How does a small protein hold a surface that is mostly greasy strand, yet carries a few polar groups that need partners of their own? That is the problem posed by the putative iron-only hydrogenase system regulator, a bacterial protein, when the binder is a minibinder of 94 residues. Nothing here has been tested at the bench: structures and outcomes alike are computed.

Target sequence: MNNRIGVVGIVIEDSQQVDKINDILHVHAGVIAGRMGIPHPNGRDVNVISIVVDGTTDDIGSLTGKLGVLNGVSVKSALSKKTY
Starting binder sequence: DSAKYKITIEVYAEDTDAEAYAIMEEIFLEIYILARDKNIEEGAKELRKYFESLSGDIKAIVREEGNNIIINLIIKKNGKKFRFPIIIKFRKKN

Predicted structure:
């Protein structure tokens, strides 16, 4: 088994990137098992999205890499040590 | 042995703070781990068992509706209640 399960946190400080982020998430829908988001936590001009991922480290890395190169977007992931 | 269903989870965070969100994020991951590769009936049973094992500060009502499991989850923190409606959608794999 080569899949990892984990959570990816996405902090969006540049709202102009939202359309690109949604396009990237759509392209990688195969590894995305769920989504939770808070628009403007505490009224700040920031959006936070958490996604649950289930895929190979290569597939998850492709997703996080594409998100991480966007200006004003911060990405952190925590993946299971075990494979599934 | 082979999984027949792919699941997708949507969590609708209502008015919440960072502490409640962090707790919900951990629960969100665990929900996926417990329900993946199961049918709706088995998934709901495992989820009820999981939620019963949690602190009294976390309450959840689990319902099966059509091809979905619906969870109404409440986290009590700092004298406040934070609601997280959850939908788990089951789709057959091809």
């Amino acid at each position: 088994m080569n899949n990892r399960i984990g959570v990816v946190g996405i902090v969006i400080e540049d709202s102009q990137q939202v359309d690109k982020i949604n396009d990237i998430l759509h392209v990688h829908a195969g590894v995305i098992a769920g989504r939770m988001g808070i628009p403007h936590p505490n009224g700040r001009d920031v959006n936070v999205i958490s996604i649950v991922v289930d895929g190979t480290t290569d597939d998850i890395g492709s997703l996080t890499g594409k998100l991480g190169v966007l200006n004003g977007v911060s990405v952190k992931s925590a993946l299971s040590k075990k494979t599934y | 042995d082979s999984a027949k269903y792919k699941i997708t989870i949507e969590v609708y965070a209502e008015d919440t703070d960072a502490e409640a969100y962090a707790i919900m994020e951990e629960i969100f991951l665990e929900i996926y781990i417990l329900a993946r590769d199961k049918n709706i009936e088995e998934g709901a049973k495992e989820l009820r068992k999981y939620f019963e094992s949690l602190s009294g500060d976390i309450k959840a009502i689990v319902r099966e509706e059509g091809n979905n499991i619906i969870i109404n989850l409440i986290i009590k923190k700092n004298g406040k209640k934070f609601r997280f409606p959850i939908i788990i959608k089951f789709r057959k794999k091809n």

The target's site is built largely from strands. I5, V7, A33, M36, I38, V48, I51 and V52 offer apolar surface, G6 and G34 leave little side chain to grip, and S50 and D54 add polarity and a negative charge. In the starting model, the binder's strand 1 pairs with the target through backbone H-bonds from I9 and V11, while its helix 1 lays Y21, M24, E25, F28, L29 and Y32 across the strands. Just after that helix, R36 forms a salt bridge with the target's D54.

### Round 1: T16A and A18L

Q: The binder's T16, in a loop, packs against the target's I38. A18, at the start of helix 1, has no steady target contact. What happens when the substitutions T16A and A18L are made together?

A: The pair is predicted to be harmless, ranking about level with the starting design, which stays the best design so far. A16 keeps only a slight touch on I38, while L18 reaches the target's P41 and N42. The larger apolar side chain may gain about what the smaller one gives up.

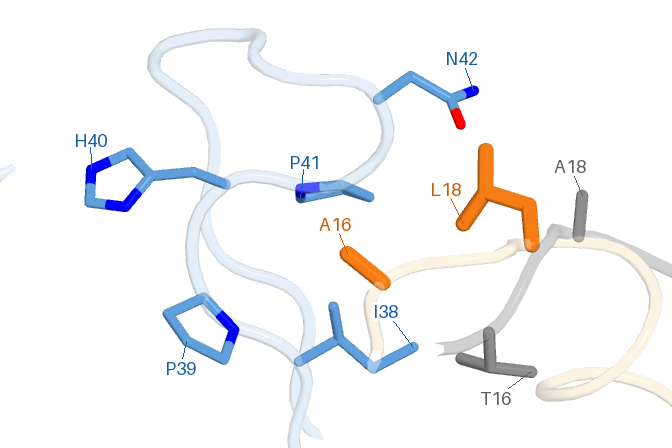
Close-up of the binder's T16A and A18L near the target's I38, P41 and N42, with old side chains gray, new ones orange and target residues blue. Only one of the repeated predictions is pictured each time, with dashes for its possible hydrogen bonds; the text counts only contacts that most of the models share.

### Round 2: K6W, T16A, Y21K and L29Q

Q: The starting design is changed at four places. K6 makes slight contact with the target's A29 and G30, and T16 packs on I38. Y21 covers M36, I38 and V48 and H-bonds to S50, both to its side chain and to its backbone. L29 sits against G6 and V52. How do K6W, T16A, Y21K and L29Q fare together?

A: This version ranks worse and is set aside. The model gives no dependable placement for the new side chains, so no new contacts can be read. One plausible cause is that lysine and glutamine put charge and polarity where Y21 and L29 had met apolar surface, but the four effects cannot be separated.

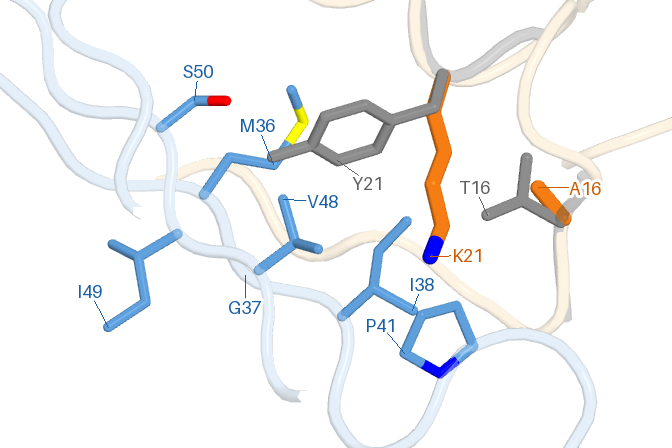
Close-up of the binder's Y21K and T16A, laid onto the earlier design's pose, near the target's M36, I38 and S50.

### Round 3: I7M, Y21P, L29R and Y32Q

Q: Again from the starting design, I7 on strand 1 only grazes the target's A33, while Y21 and L29 hold the contacts just described. Y32 packs on I5, A33, V52 and D54 and H-bonds to D54. Are I7M, Y21P, L29R and Y32Q tolerated as a set?

A: No, the set is predicted to be strongly damaging, and the starting design is kept. The new interface is not reliably modelled. Proline fits poorly inside a helix, so Y21P may disturb the very element that carries much of the contact, though three other substitutions share the blame.

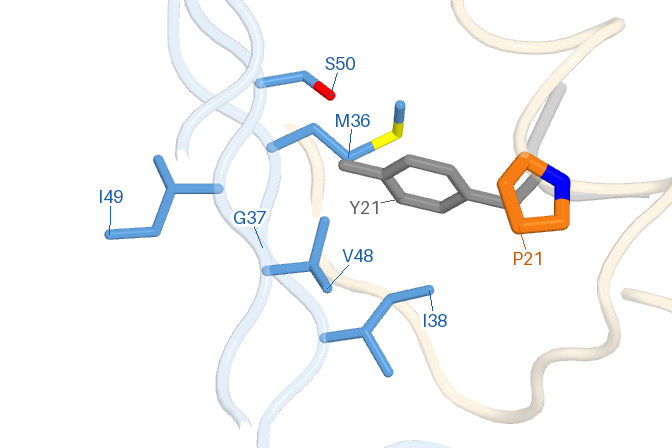
Close-up of the binder's Y21P, laid onto the earlier design's pose, near the target's M36, I38, V48 and S50.

### Round 4: I9L and Y32F

Q: I9 pairs with the target's A33 and R35 through its backbone, and Y32 has the packing and the D54 H-bond noted above. Both new side chains, in I9L and Y32F, stay apolar or aromatic. Is that similarity enough?

A: It is expected to hurt, and by a wide margin, so the starting design still stands. The new contacts are too uncertain to describe. Phenylalanine lacks tyrosine's hydroxyl and cannot H-bond to D54 through its side chain, which may be part of the cost; the share due to I9L is unknown.

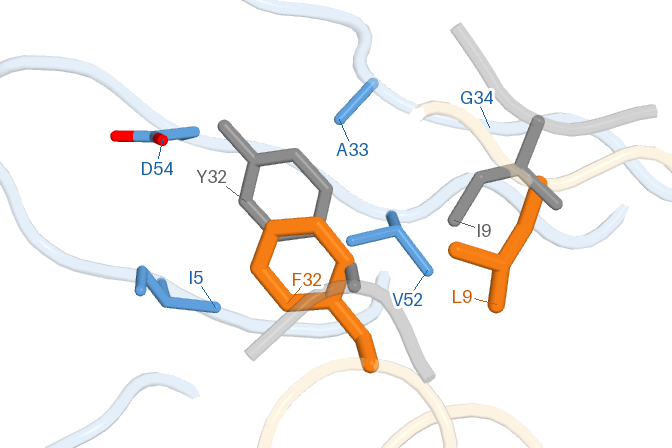
Close-up of the binder's Y32F and I9L near the target's I5, A33, V52 and D54.

### Round 5: A18L, Y21A, E25T and F28M

Q: Four helix 1 positions of the starting design change. A18 has no steady contact, and Y21 has its broad packing and H-bonds to S50. E25 packs on V7 and S50 and H-bonds to S50, and F28 spans G34, R35, M36, I51 and V52. What do A18L, Y21A, E25T and F28M do in combination?

A: The combination ranks far better and becomes the best design so far. L18 packs on P41 and N42, while A21 keeps only I38. T25 retains all of E25's contacts, and M28 retains all of F28's but M36, which the binder's F84 now covers. L29 adds V7, and T16 lets go of I38. Contacts alone do not explain so large a gain, since Y21A gives several up; losing E25's negative charge beside apolar V7 may help.

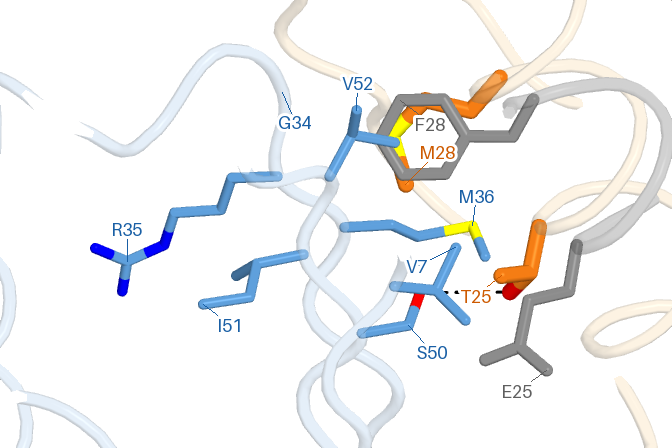
Close-up of the binder's F28M and E25T near the target's V7, M36, S50, I51 and V52.

### Round 6: V11T and L29H

Q: In the new best design, V11 H-bonds to R35 backbone to backbone and packs on M36, and L29 packs on V7 and V52. Can V11T and L29H bring in polarity here?

A: Together they are predicted to be severely harmful and are not kept. T11 preserves both of V11's contacts, and H29 touches G6 and V7 but loses V52. Even a new backbone H-bond from A13 to G37 and packing of I33 on I5 do not rescue the design. The likelier burden is histidine's polar ring on apolar surface, though V11T is not cleared.

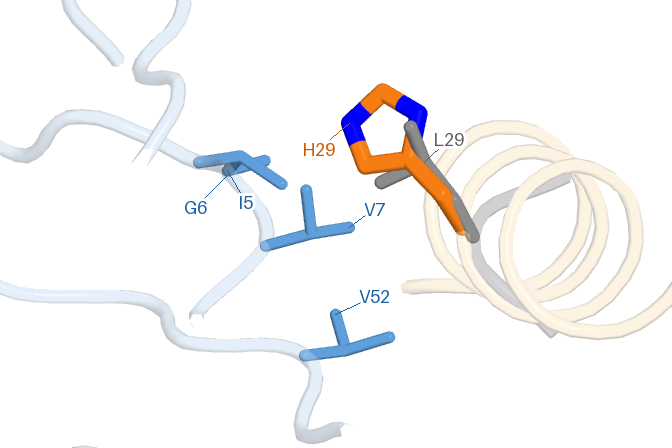
Close-up of the binder's L29H near the target's I5, G6, V7 and V52.

### Round 7: I33L and E52A

Q: Neither I33, in helix 1, nor E52, in helix 2, has a steady target contact in the best design so far. Do I33L and E52A matter at all?

A: They do: the pair ranks better and is carried forward. L33 now packs on the target's I5, an apolar match that may account for the gain. A52 still touches nothing on the target, so any contribution from it would have to be indirect.

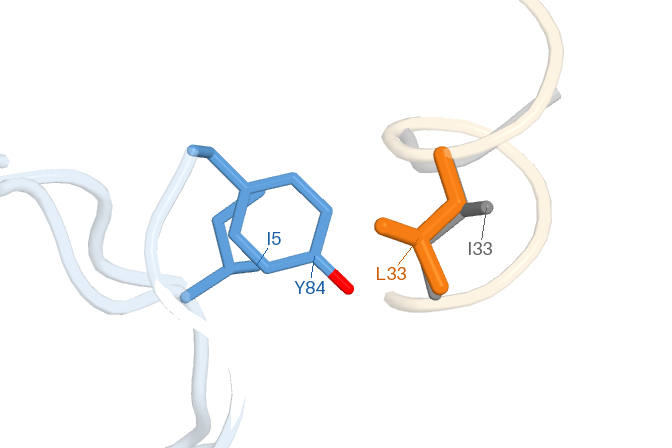
Close-up of the binder's I33L near the target's I5 and Y84.

### Round 8: R36Y and F84Y

Q: R36 packs on I5 and forms a salt bridge with D54, while the binder's F84 packs on M36. Could two tyrosines, R36Y and F84Y, serve as well?

A: The change is predicted to be heavily damaging, and the previous best remains. Y36 only brushes D54 and the target's own Y84, whereas the binder's Y84 still packs on M36. A neutral tyrosine cannot replace arginine's charge opposite D54, which probably explains much of the drop.

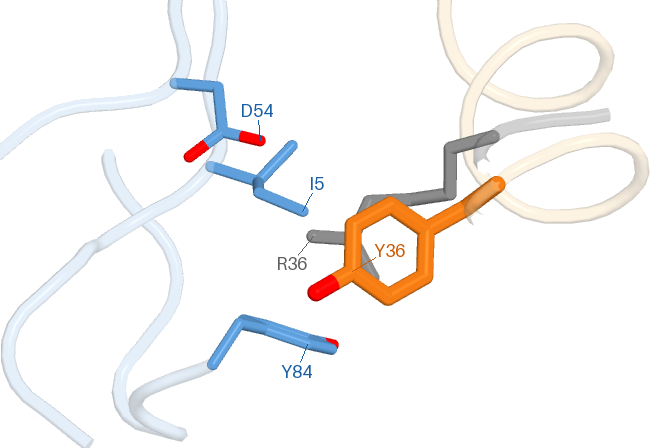
Close-up of the binder's R36Y near the target's I5, D54 and Y84.

### Round 9: L29F and R36P

Q: L29 packs on V7 and V52, and R36 holds I5 and D54. What if the first becomes a larger apolar residue and the second a proline, as L29F and R36P?

A: The design ranks far worse and is dropped. Its interface is not modelled with confidence. Proline has no charge to offer D54, a likely loss; whether phenylalanine is also too bulky cannot be told from this pair.

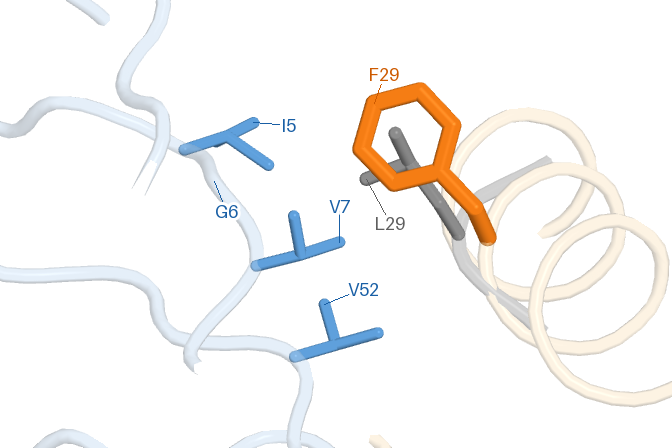
Close-up of the binder's L29F near the target's I5, G6, V7 and V52.

### Round 10: V11I and L33E

Q: V11 keeps its backbone H-bond to R35 and its packing on M36, and L33 packs on I5. How do V11I and L33E compare with the best design so far?

A: They are expected to hurt badly, and the best design is unchanged. I11 repeats V11's contacts, but E33 barely meets I5 and Y84. T25 also loses its packing on S50, and R36 its salt bridge with D54. A charged glutamate is a poor partner for apolar I5, the most probable reason.

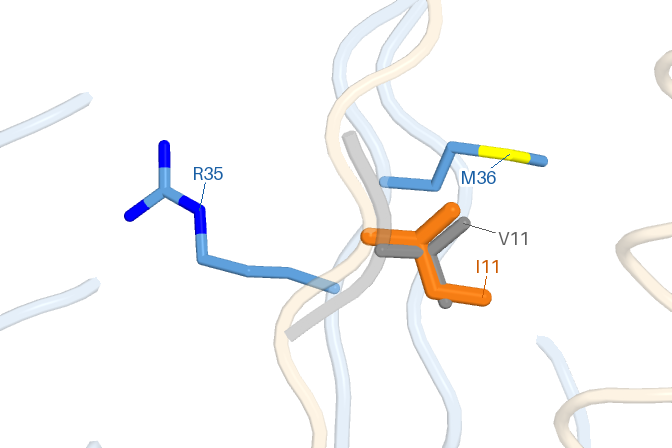
Close-up of the binder's V11I near the target's R35 and M36.

### Round 11: D17T, A35T, F51L and K93I

Q: D17, A35, F51 and K93 all lack steady target contacts. Are D17T, A35T, F51L and K93I therefore free to make?

A: Not as a group, which ranks worse and is left behind. T17 gains packing on the target's N42, while the other three still reach nothing. The contacts do not explain the result; the cost may lie within the binder itself.

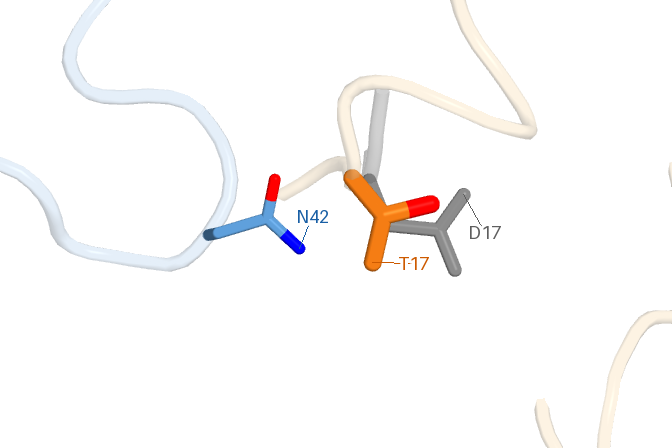
Close-up of the binder's D17T near the target's N42.

### Round 12: I7F and L29T

Q: I7 lightly touches A33, and L29 packs on V7 and V52. Is the best design so far improved by I7F and L29T?

A: No; the pair is predicted to be very harmful and goes no further. F7 touches A33 as lightly as before, T29 barely reaches V7 and V52, and M28 loses I51. Threonine is smaller and more polar than leucine, so it probably covers this apolar patch poorly.

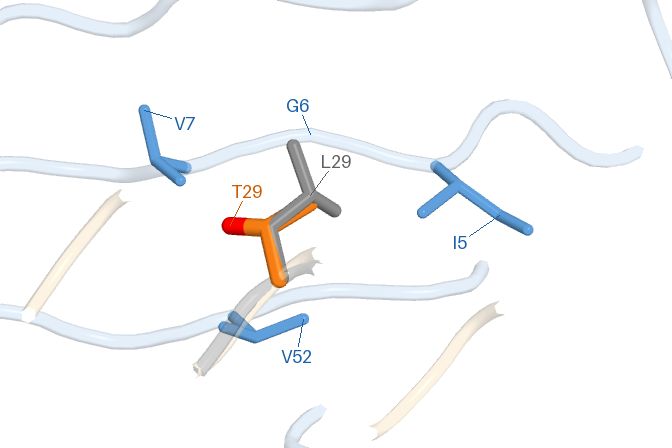
Close-up of the binder's L29T near the target's I5, G6, V7 and V52.

### Round 13: I7R and R36P

Q: One arginine arrives and another leaves: I7, with its faint contact to A33, and R36, with I5 and D54, become I7R and R36P. Does the swap balance?

A: It ranks far worse, so the best design stays put. R7 still only skims A33, P36 has no steady contact, and T25 loses V7. The charge gained at 7 does not take over the salt bridge lost at 36, a reasonable but unproven explanation.

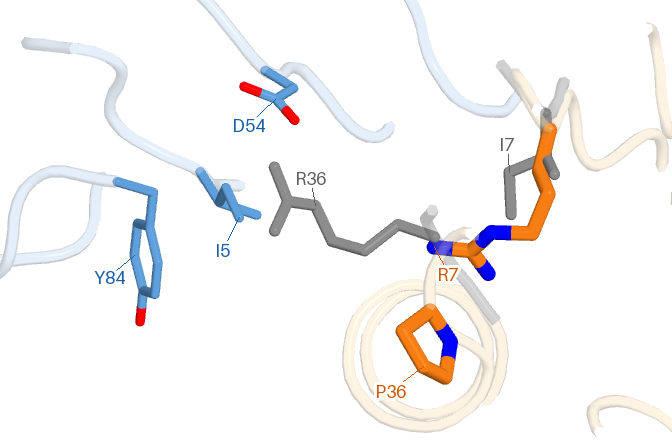
Close-up of the binder's R36P and I7R near the target's I5, D54 and Y84.

### Round 14: D17T and A35T

Q: D17 and A35, without steady target contacts, are changed again, this time without F51L and K93I. What does the smaller set, D17T and A35T, do?

A: It is predicted to be advantageous and becomes the best design so far. T17 packs on N42, T35 touches nothing, and R36 adds packing on the target's Y84. The new contact at N42 may help. Set against round 11, the result puts the earlier penalty on adding F51L and K93I together.

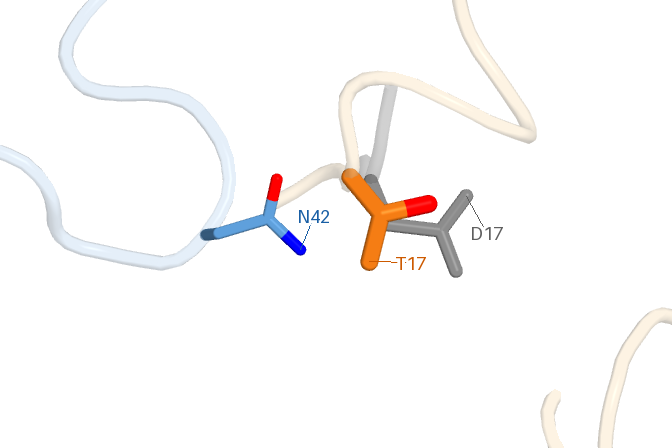
Close-up of the binder's D17T near the target's N42.

### Round 15: E14K and F51L

Q: E14, in a loop, and F51, in helix 2, both lack steady target contacts. Do E14K and F51L shift the ranking?

A: Hardly: the pair is predicted to be tolerated, with no clear gain, and is not adopted. Neither new residue meets the target, which fits the flat result. It also makes K93I the stronger suspect in round 11, unless E14K hides a cost from F51L.

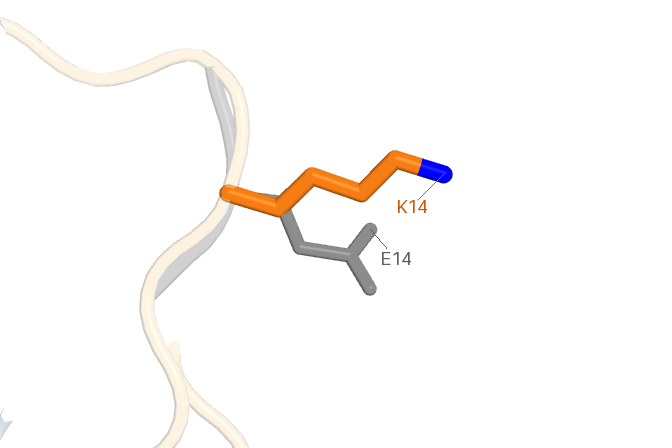
Close-up of the binder's E14K, with no target residue close enough to be drawn.

### Round 16: K77Y and P85F

Q: K77 and P85 sit on strands 3 and 4, away from any steady target contact. Is there room for the aromatics of K77Y and P85F?

A: Apparently not, as the design ranks far worse and is rejected. Neither aromatic touches the target, yet A13 loses M36, L29 loses G6 and R36 loses Y84. Two bulky rings may disturb the binder's own structure and so shift its interface.

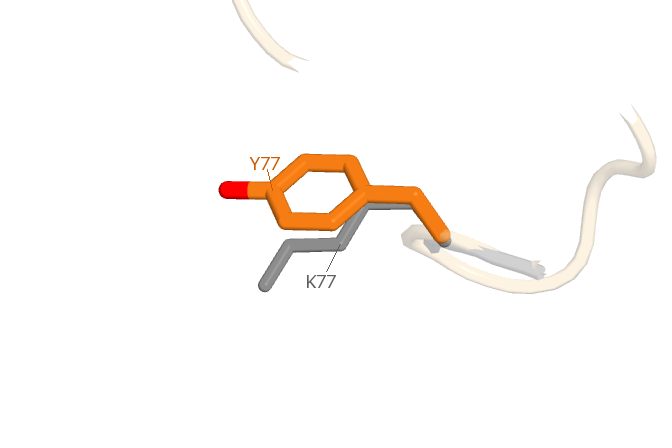
Close-up of the binder's K77Y, with no target residue close enough to be drawn.

### What this target wants from a binder

The overall best is the design from round 14, predicted to be far better than the start. It carries A18L, Y21A, E25T, F28M, I33L, E52A, D17T and A35T.

Final binder sequence: DSAKYKITIEVYAEDTTLEAAAIMTEIMLEIYLLTRDKNIEEGAKELRKYFASLSGDIKAIVREEGNNIIINLIIKKNGKKFRFPIIIKFRKKN

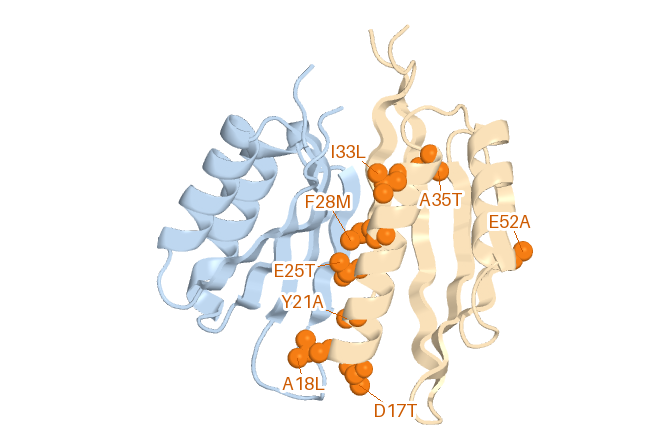
The whole final complex, with the target pale blue, the binder pale orange, and the side chains that differ from the start shown as orange spheres.

The predictions favor an apolar helix 1 with a few well-placed polar groups. Position 29 wants leucine against G6, V7 and V52: glutamine, arginine, histidine, threonine and even phenylalanine all appear in losing rounds, though never alone. Leucine at 33 suits I5, and glutamate there looks poor. Methionine at 28 covers the strands well, and leucine at 18 reaches P41.

Polar partners matter at three places. Threonine at 25 H-bonds to S50, tyrosine at 32 H-bonds to D54, and arginine at 36 pairs with D54's charge. Every round that replaces Y32 or R36 ranks far worse, always with another substitution present.

On strand 1, I9 and V11 supply backbone pairing. Changes at 7, 9 and 11 appear only in losing rounds, so caution is sensible, although their own share is unknown. Position 21 accepts alanine within a winning set, while lysine and proline fall in losing ones.

Finally, a residue that misses the target is not automatically free to change: K77Y with P85F is costly, and K93I is suspect.